The nanobody covered a patch of strands and neighbouring loops on an EfeO-type cupredoxin-like domain-containing protein from Hydrogenophaga. This surface was rich in acidic side chains, with a lysine and several nonpolar residues among them. All structures and changes in binding described here were computed, and none was measured.

Target sequence: MGSALGLAQADGMPTYRLTAREGRFEPAELVVPKGLKFRLEITNAGPDPVEFESLELRKEKVLAPGVTSSLVFRPLDAGRYRFFDDFHQTTGQGAIVAR

Starting nanobody: DVQLVESGGGSVQAGGSLRLSCAASGRTFSIRLTAWFRQAPGKEREFVVAILRRSGDTSYADSVKGRFTISVDNAKDTVYLQMNSLKPEDTAVYYCAAWARGSSSGEYYLYWGLGTQVTVSS

A model of the two together, with the target as the first chain:
């Protein structure tokens, strides 16, 4: 499942989805519009805890197996903002690309 | 590198409360994530709750949300699980687990305690 497009929610905020599975994030690069607040729904589809961490965006969230967590992000300038799962450092890498 | 010891298990009636402790020793500074798992007889081990040691961020299994609370005392290297409104379904051996960064490779390793029995009778 790749999703470069946000789904509109009842509050008008674009929402994007990220899934952690087998030590990887899907998609690994998530494109969002610059300058707009957005919501990211992160699902842990695996059997162990995973972490979503972005130093650049100052976000850190642990996710229990099977849990979806929702994070809201400030409007971003154009750029690439890395995130990772510290417990799967080699494979659990990704980025939010604002453009 | 890390040793984990659980305590606080026991028997209570439904609706009661227990507080579990997980005391860590060894290279405790290397622990990034501590979790509780449980295993009932004849069932697979299931995740209960996790906490990131530095930030305090938590994630709970749906079956315990609102009834269980995890907390950490970093000065004592101890993680607590407050279990309220206990149900017979909560009967299990509860295990503490920690993901800790290794000294030689920088990779995370998973350490387990020996478990503590919780029995909830109706």
């Amino acid at each position: 499942m790749g999703s470069a497009l946000g789904l509109a929610q009842a509050d008008g905020m674009p929402t994007y989805r990220l899934t952690a599975r087998e030590g990887r994030f899907e998609p690994a690069e998530l494109v969002v519009p610059k300058g707009l607040k957005f919501r990211l729904e992160i699902t842990n589809a695996g059997p162990d805890p995973v972490e979503f961490e972005s130093l650049e965006l100052r976000k850190e969230k642990v996710l229990a197996p099977g849990v979806t967590s929702s994070l809201v992000f400030r409007p971003l300038d154009a750029g690439r903002y890395r995130f990772f799962d510290d417990f799967h450092q080699t494979t659990g890498q990704g980025a939010i690309v604002a453009r | 590198d890390v040793q984990l010891v659980e305590s606080g298990g026991g028997s209570v009636q439904a609706g009661g409360s227990l507080r579990l402790s997980c005391a860590a020793s060894g290279r405790t500074f290397s622990i990034r994530l501590t979790a509780w798992f449980r295993q009932a007889p004849g069932k697979e081990r299931e995740f209960v709750v996790a906490i990131l040691r530095r930030s305090g961020d938590t994630s709970y299994a749906d079956s315990v949300k609102g009834r269980f609370t995890i907390s950490v005392d970093n000065a004592k290297d101890t993680v607590y699980l407050q279990m309220n409104s206990l149900k017979p379904e909560d009967t299990a051996v509860y295990y503490c687990a920690a993901w800790a960064r290794g000294s030689s490779s920088g990779e995370y390793y998973l350490y387990w305690g020996l478990g503590t029995q919780v029995t909830v009778s109706s």

Numbering runs sequentially along each chain, with no antibody scheme applied. Every mutation was in the binder, and each variant was built on and compared with the template, meaning the best design up to that point.

The first variant carried Leu52Phe in CDR2, and the predicted outcome was a large decline in binding. Leu52 had rested against the target's Glu60, Val62 and Phe87, whereas the variant could not be placed reliably on the target. A rigid ring may have been too bulky there.

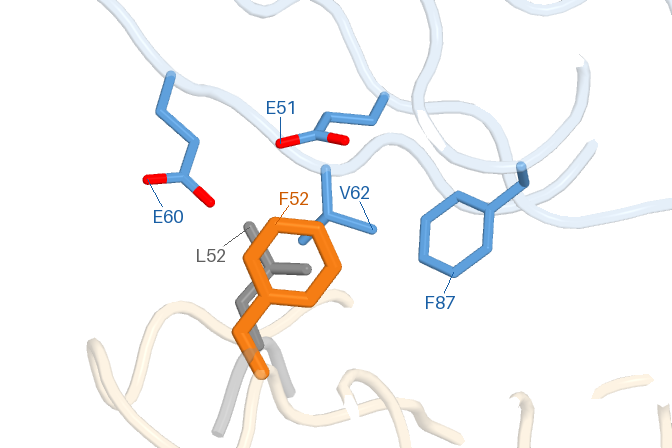
Leu52Phe beside the target's Glu51, Glu60, Val62 and Phe87, with the old side chain gray, the new one orange and target residues blue. In every panel, a dashed line is a polar contact in that particular model; the text counts only contacts that most of the models share.

Asp57Leu, also in CDR2, gave what was probably a much worse binder. Asp57 had lain against the target's Lys61 and Val62, forming a salt bridge with the lysine and a hydrogen bond to the valine's backbone. Leucine can make neither bond, which may explain why no convincing complex emerged.

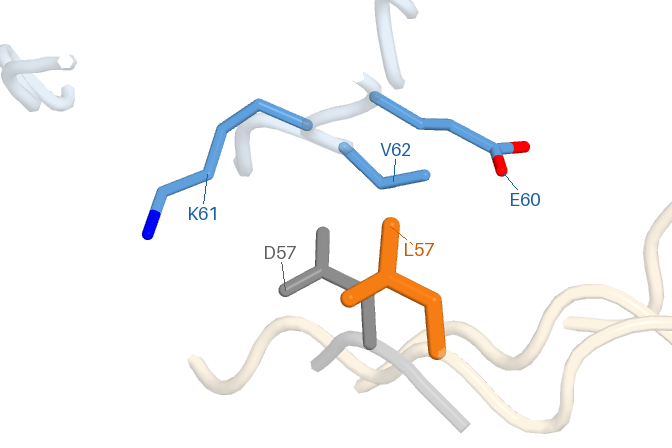
Asp57Leu with the target's Glu60, Lys61 and Val62.

Following Asp57Gly, the complex was predicted to be less stable. Both polar bonds disappeared, and glycine only grazed the target's Val62. The penalty was smaller than with leucine, perhaps because glycine put no greasy bulk beside polar groups.

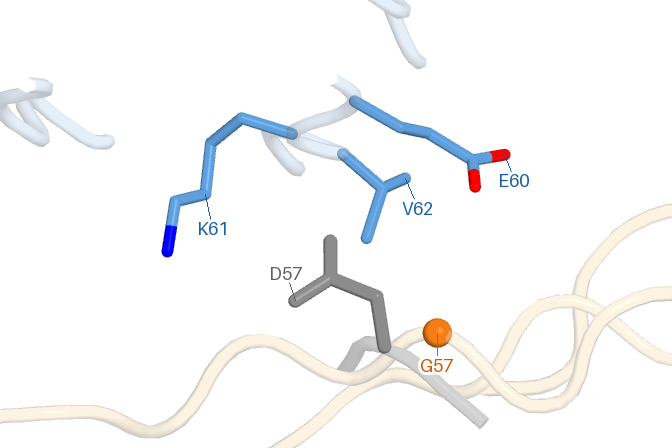
Asp57Gly with the target's Glu60, Lys61 and Val62.

For the Trp99Arg variant in CDR3, the computed affinity improved. Tryptophan had leaned on the target's Pro49 and Phe87. Arginine kept the Phe87 contact and added a salt bridge to Asp86 and a hydrogen bond to its backbone, so it seemed to suit an acid with an aromatic neighbour. Elsewhere, binder Phe37 reached Pro49 and Ser55 bonded to Glu60, while Arg32 let go of Glu51 and Tyr108 lost its hold on Asp86. This variant became the template.

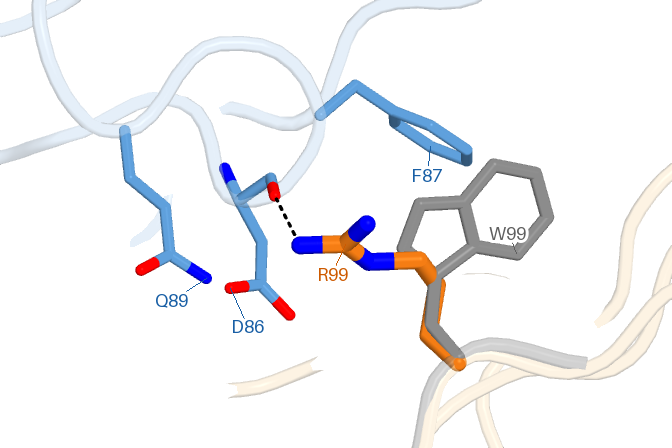
Trp99Arg with the target's Asp86, Phe87 and Gln89, the old binder laid onto the new pose.

With Leu52Gly, Arg99Lys and Tyr108His together, predicted binding was far below the template's. Leu52 had contacted the target's Glu51, Glu60, Lys61 and Val62, but glycine merely brushed Val62. Lys99 stayed on Phe87 yet made neither bond to Asp86, despite its charge. His108 gained a hydrogen bond to the Asp86 backbone and contact with Phe87, which apparently could not offset the losses.

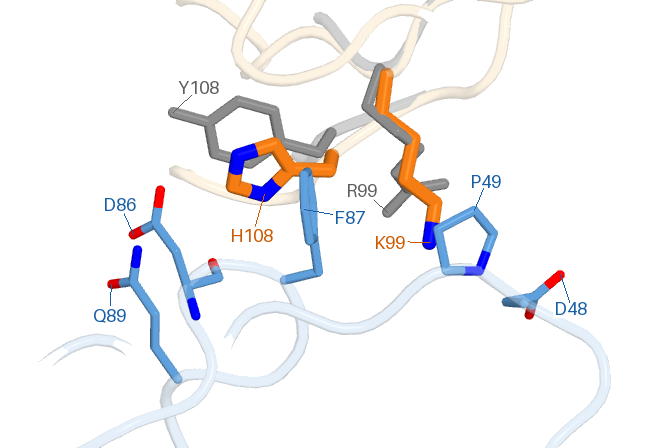
Arg99Lys and Tyr108His with the target's Pro49, Asp86, Phe87 and Gln89, the old binder laid onto the new pose.

Judged against the template, Leu52Ser greatly diminished predicted binding. No dependable binding position was found. A small polar side chain was presumably a poor substitute for leucine against the target's Val62 and the carbon stems of its charged neighbours.

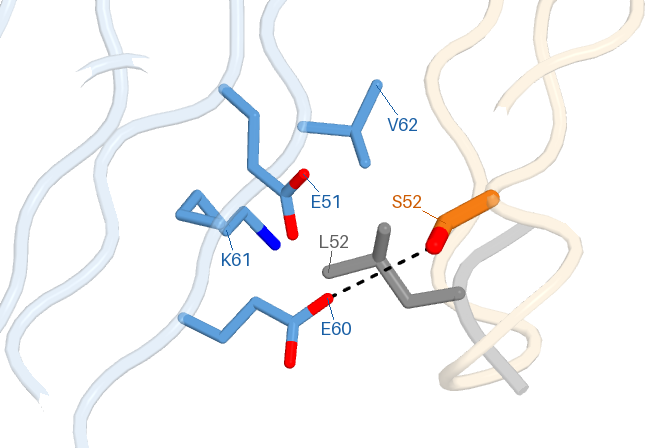
Leu52Ser with the target's Glu51, Glu60, Lys61 and Val62.

Leu52Ile and Asp57Glu were introduced together, and the computed result was a decline in binding. Isoleucine kept most of leucine's contacts but missed the target's Glu51. Glutamate preserved the Lys61 salt bridge but lost the hydrogen bond to the Val62 backbone, possibly because of its extra length. Either mutation could have been responsible.

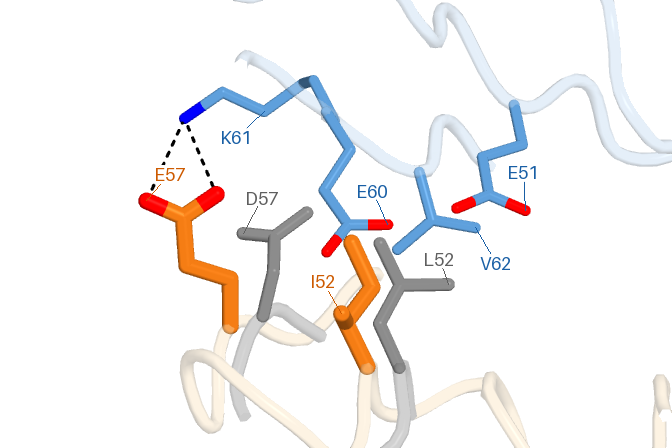
Leu52Ile and Asp57Glu with the target's Glu51, Glu60, Lys61 and Val62.

Asp57Ser with Ser59Tyr was expected to make a much poorer binder. Ser59 had sat along the target's Val62, Leu63 and Ala64, hydrogen bonding to the Ala64 backbone. The variant had no trustworthy docked structure. Tyrosine may have crowded that close approach, but the charge facing Lys61 was removed at the same time.

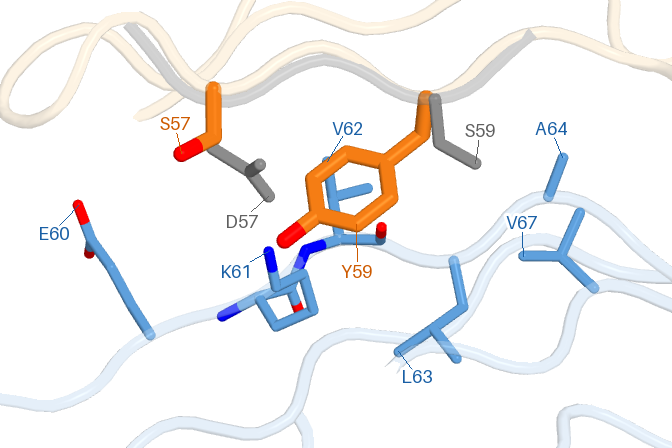
Ser59Tyr and Asp57Ser with the target's Lys61, Val62, Leu63 and Ala64, the variant laid onto the earlier design's pose.

After Arg32His in CDR1 and Leu110Gln in CDR3, the modelled complex was more stable. Arg32 had formed salt bridges with the target's Glu53 and Asp86, while histidine made a hydrogen bond to Glu51. Neither residue at 110 touched the target consistently. The binder gained backbone hydrogen bonds from Thr58 to Lys61 and from Ser103 to Gln89, though its framework lost contact with Pro49. Giving up salt bridges is no obvious route to a gain, so a shift in fit may have mattered. Both mutations were carried forward.

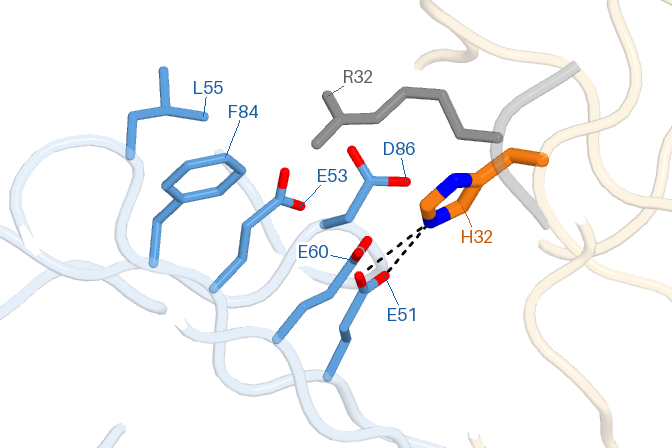
Arg32His with the target's Glu51, Glu53, Glu60 and Asp86.

For Leu52Ala, the predicted affinity declined. Alanine lost the target's Val62 and hardly reached Glu60. New polar contacts elsewhere, including a salt bridge from binder Arg101 to Glu53, did not appear to make up for the missing packing.

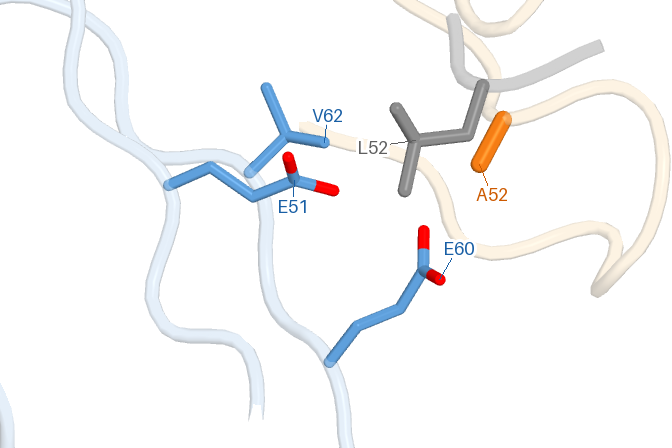
Leu52Ala with the target's Glu51, Glu60 and Val62.

With Leu52Gly plus Tyr109Val, computed binding fell sharply. Leucine had been supporting the target's Glu60 and Val62, and the CDR3 tyrosine had rested on Phe87. With both side chains cut back, the arrangement of the complex became uncertain. The earlier results made position 52 a suspect, without isolating it.

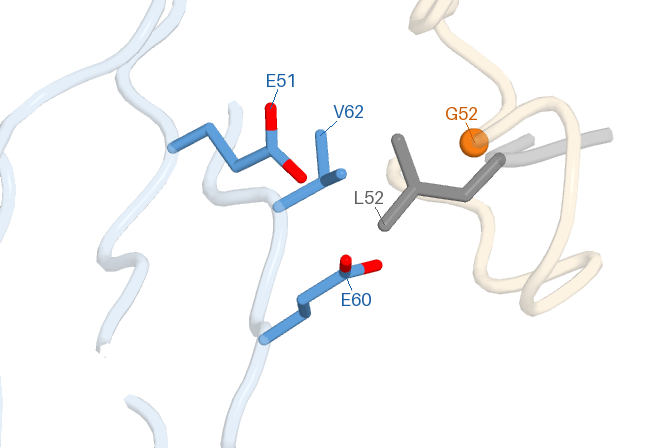
Leu52Gly with the target's Glu51, Glu60 and Val62.

Relative to the template, Leu52Ile, Ser55Gln and Ser105Pro together reduced predicted binding. Isoleucine still met the target's Glu60 and Val62. Gln55 bonded to the backbone of Glu60, which serine had only skimmed, while Pro105 in CDR3 lost serine's contact with His88. These contacts did not clearly explain the result.

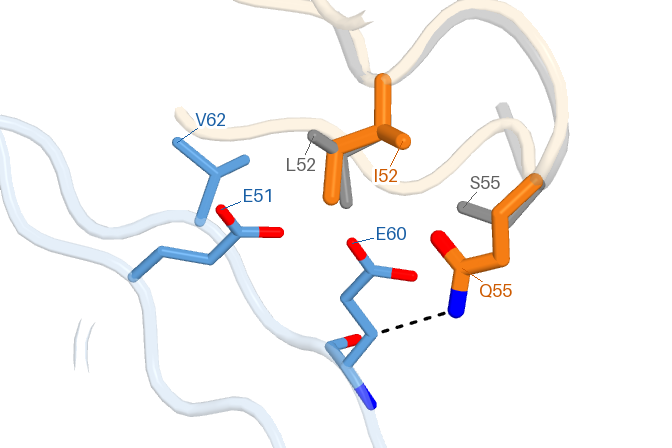
Leu52Ile and Ser55Gln with the target's Glu51, Glu60 and Val62.

Leu52Tyr and Arg99Asn were combined, and the prediction was a steep decline in binding. No credible complex was obtained. The variant put another ring where leucine had met the target's Glu60 and Val62, and removed the charge paired with Asp86. Both could have hurt.

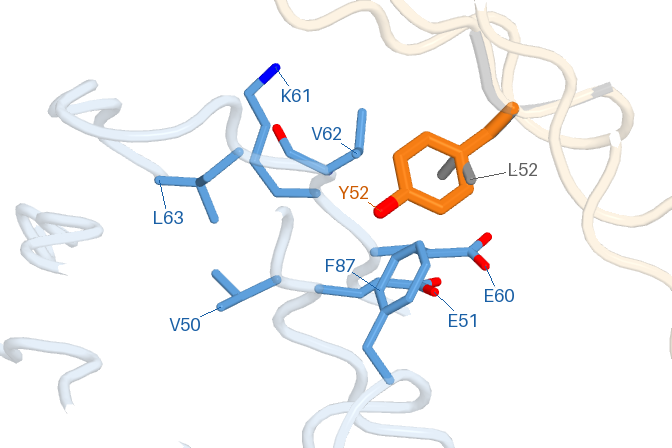
Leu52Tyr with the target's Glu51, Glu60, Val62 and Phe87, the variant laid onto the earlier design's pose.

Ser104Gly, Glu107Leu and Tyr109Glu, all in CDR3, gave what was probably a better binder. Leu107 settled against the target's Gln89, where glutamate had made no lasting contact. Glu109 gave up tyrosine's contact with Phe87, and position 104 remained uninvolved. Binder His32 added a hydrogen bond to Glu53, and Phe37 and Phe47 returned to Pro49, although the Thr58 and Ser103 backbone bonds were lost. The loop may have seated better, but no single mutation could be credited. All three entered the template.

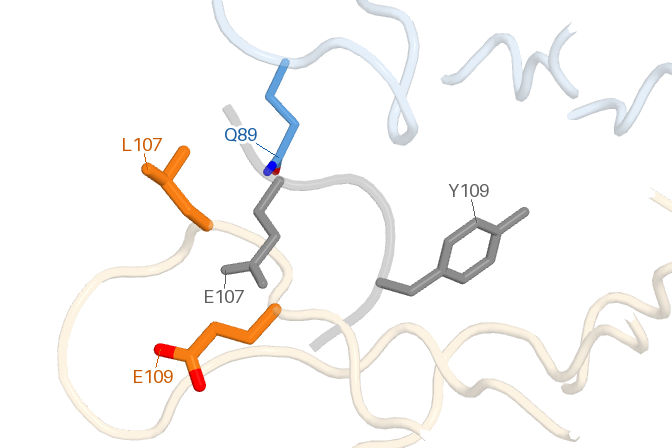
Tyr109Glu and Glu107Leu with the target's Gln89, the old binder laid onto the new pose.

Following Leu33Tyr, Thr58Met and Arg99Asn, the computed complex was less stable. Position 33 in CDR1 still touched the target's Phe87, and position 58 in CDR2 still only grazed Val62. The clearest difference was at 99, where the short, neutral asparagine lost both bonds to Asp86 and the packing on Phe87, making it the likeliest cause.

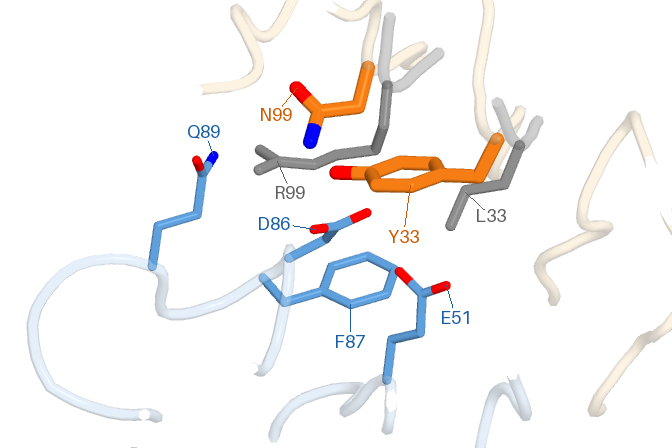
Arg99Asn and Leu33Tyr with the target's Glu51, Asp86, Phe87 and Gln89.

For the variant with Leu33Pro, Arg54Glu and Tyr108His, modelled affinity dropped. Pro33 kept the target's Phe87 and added Asp86, but the charge reversal at 54 in CDR2 broke a salt bridge with Glu60. In this template, Tyr108 had hydrogen bonded to Glu53 and lain against Glu53, Phe84, Asp86 and Gln89. Histidine retained only a backbone hydrogen bond to Gln89. Binder Arg99 also lost its Asp86 salt bridge, so several losses probably added up.

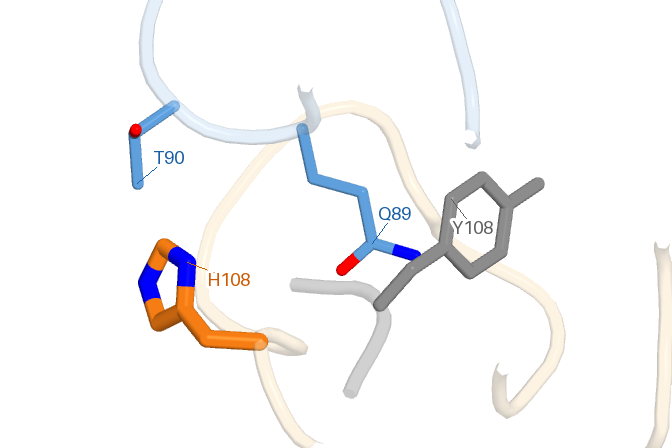
Tyr108His with the target's Gln89 and Thr90.

Asp57Ser with Leu107Gly weakened predicted binding relative to the template. Serine lost the salt bridge to the target's Lys61 and the hydrogen bond to the Val62 backbone, and glycine no longer reached Gln89. Either loss could have contributed.

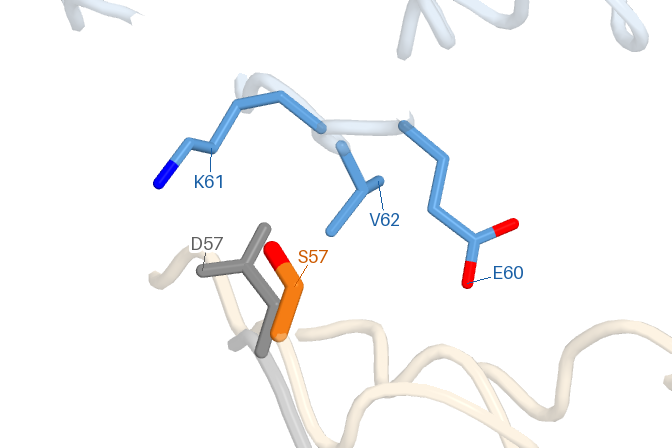
Asp57Ser with the target's Glu60, Lys61 and Val62.

The best design overall carried Arg32His, Trp99Arg, Ser104Gly, Glu107Leu, Tyr109Glu and Leu110Gln. It was predicted to bind far better than the starting nanobody, and its interface was modelled with confidence.

Final nanobody: DVQLVESGGGSVQAGGSLRLSCAASGRTFSIHLTAWFRQAPGKEREFVVAILRRSGDTSYADSVKGRFTISVDNAKDTVYLQMNSLKPEDTAVYYCAARARGSGSGLYEQYWGLGTQVTVSS

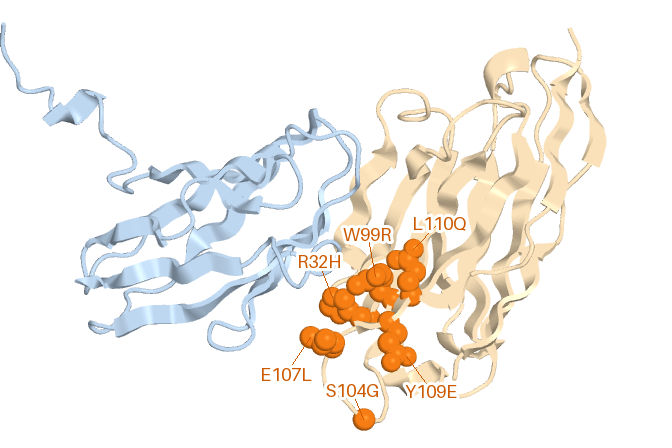
The whole final complex, with the target pale blue, the binder pale orange and side chains that differ from the start as orange spheres.

On this target, the predictions favored a medium-sized aliphatic side chain at binder position 52, against the target's Glu51, Glu60 and Val62. Every variant that replaced leucine there fared worse, though isoleucine was only tried alongside other mutations. They also favored aspartate at 57, which engaged both Lys61 and the Val62 backbone, and arginine at 99, which paired with Asp86 while resting on Phe87.

The evidence for the surrounding positions was less direct. The preferred model had His32 bonding to the target's Glu51 and Glu53, Arg54 facing Glu60, a small Ser59 beside the Ala64 backbone, and Tyr108 spanning Glu53, Phe84, Asp86 and Gln89. Nonpolar contact came from Leu33 on Phe87, Leu107 on Gln89, and the framework's Phe37 and Phe47 around Pro49. The predictions argued against rings or very small residues at 52, against losing the short acid at 57 and, more tentatively, against lysine or asparagine at 99 or an acid facing Glu60.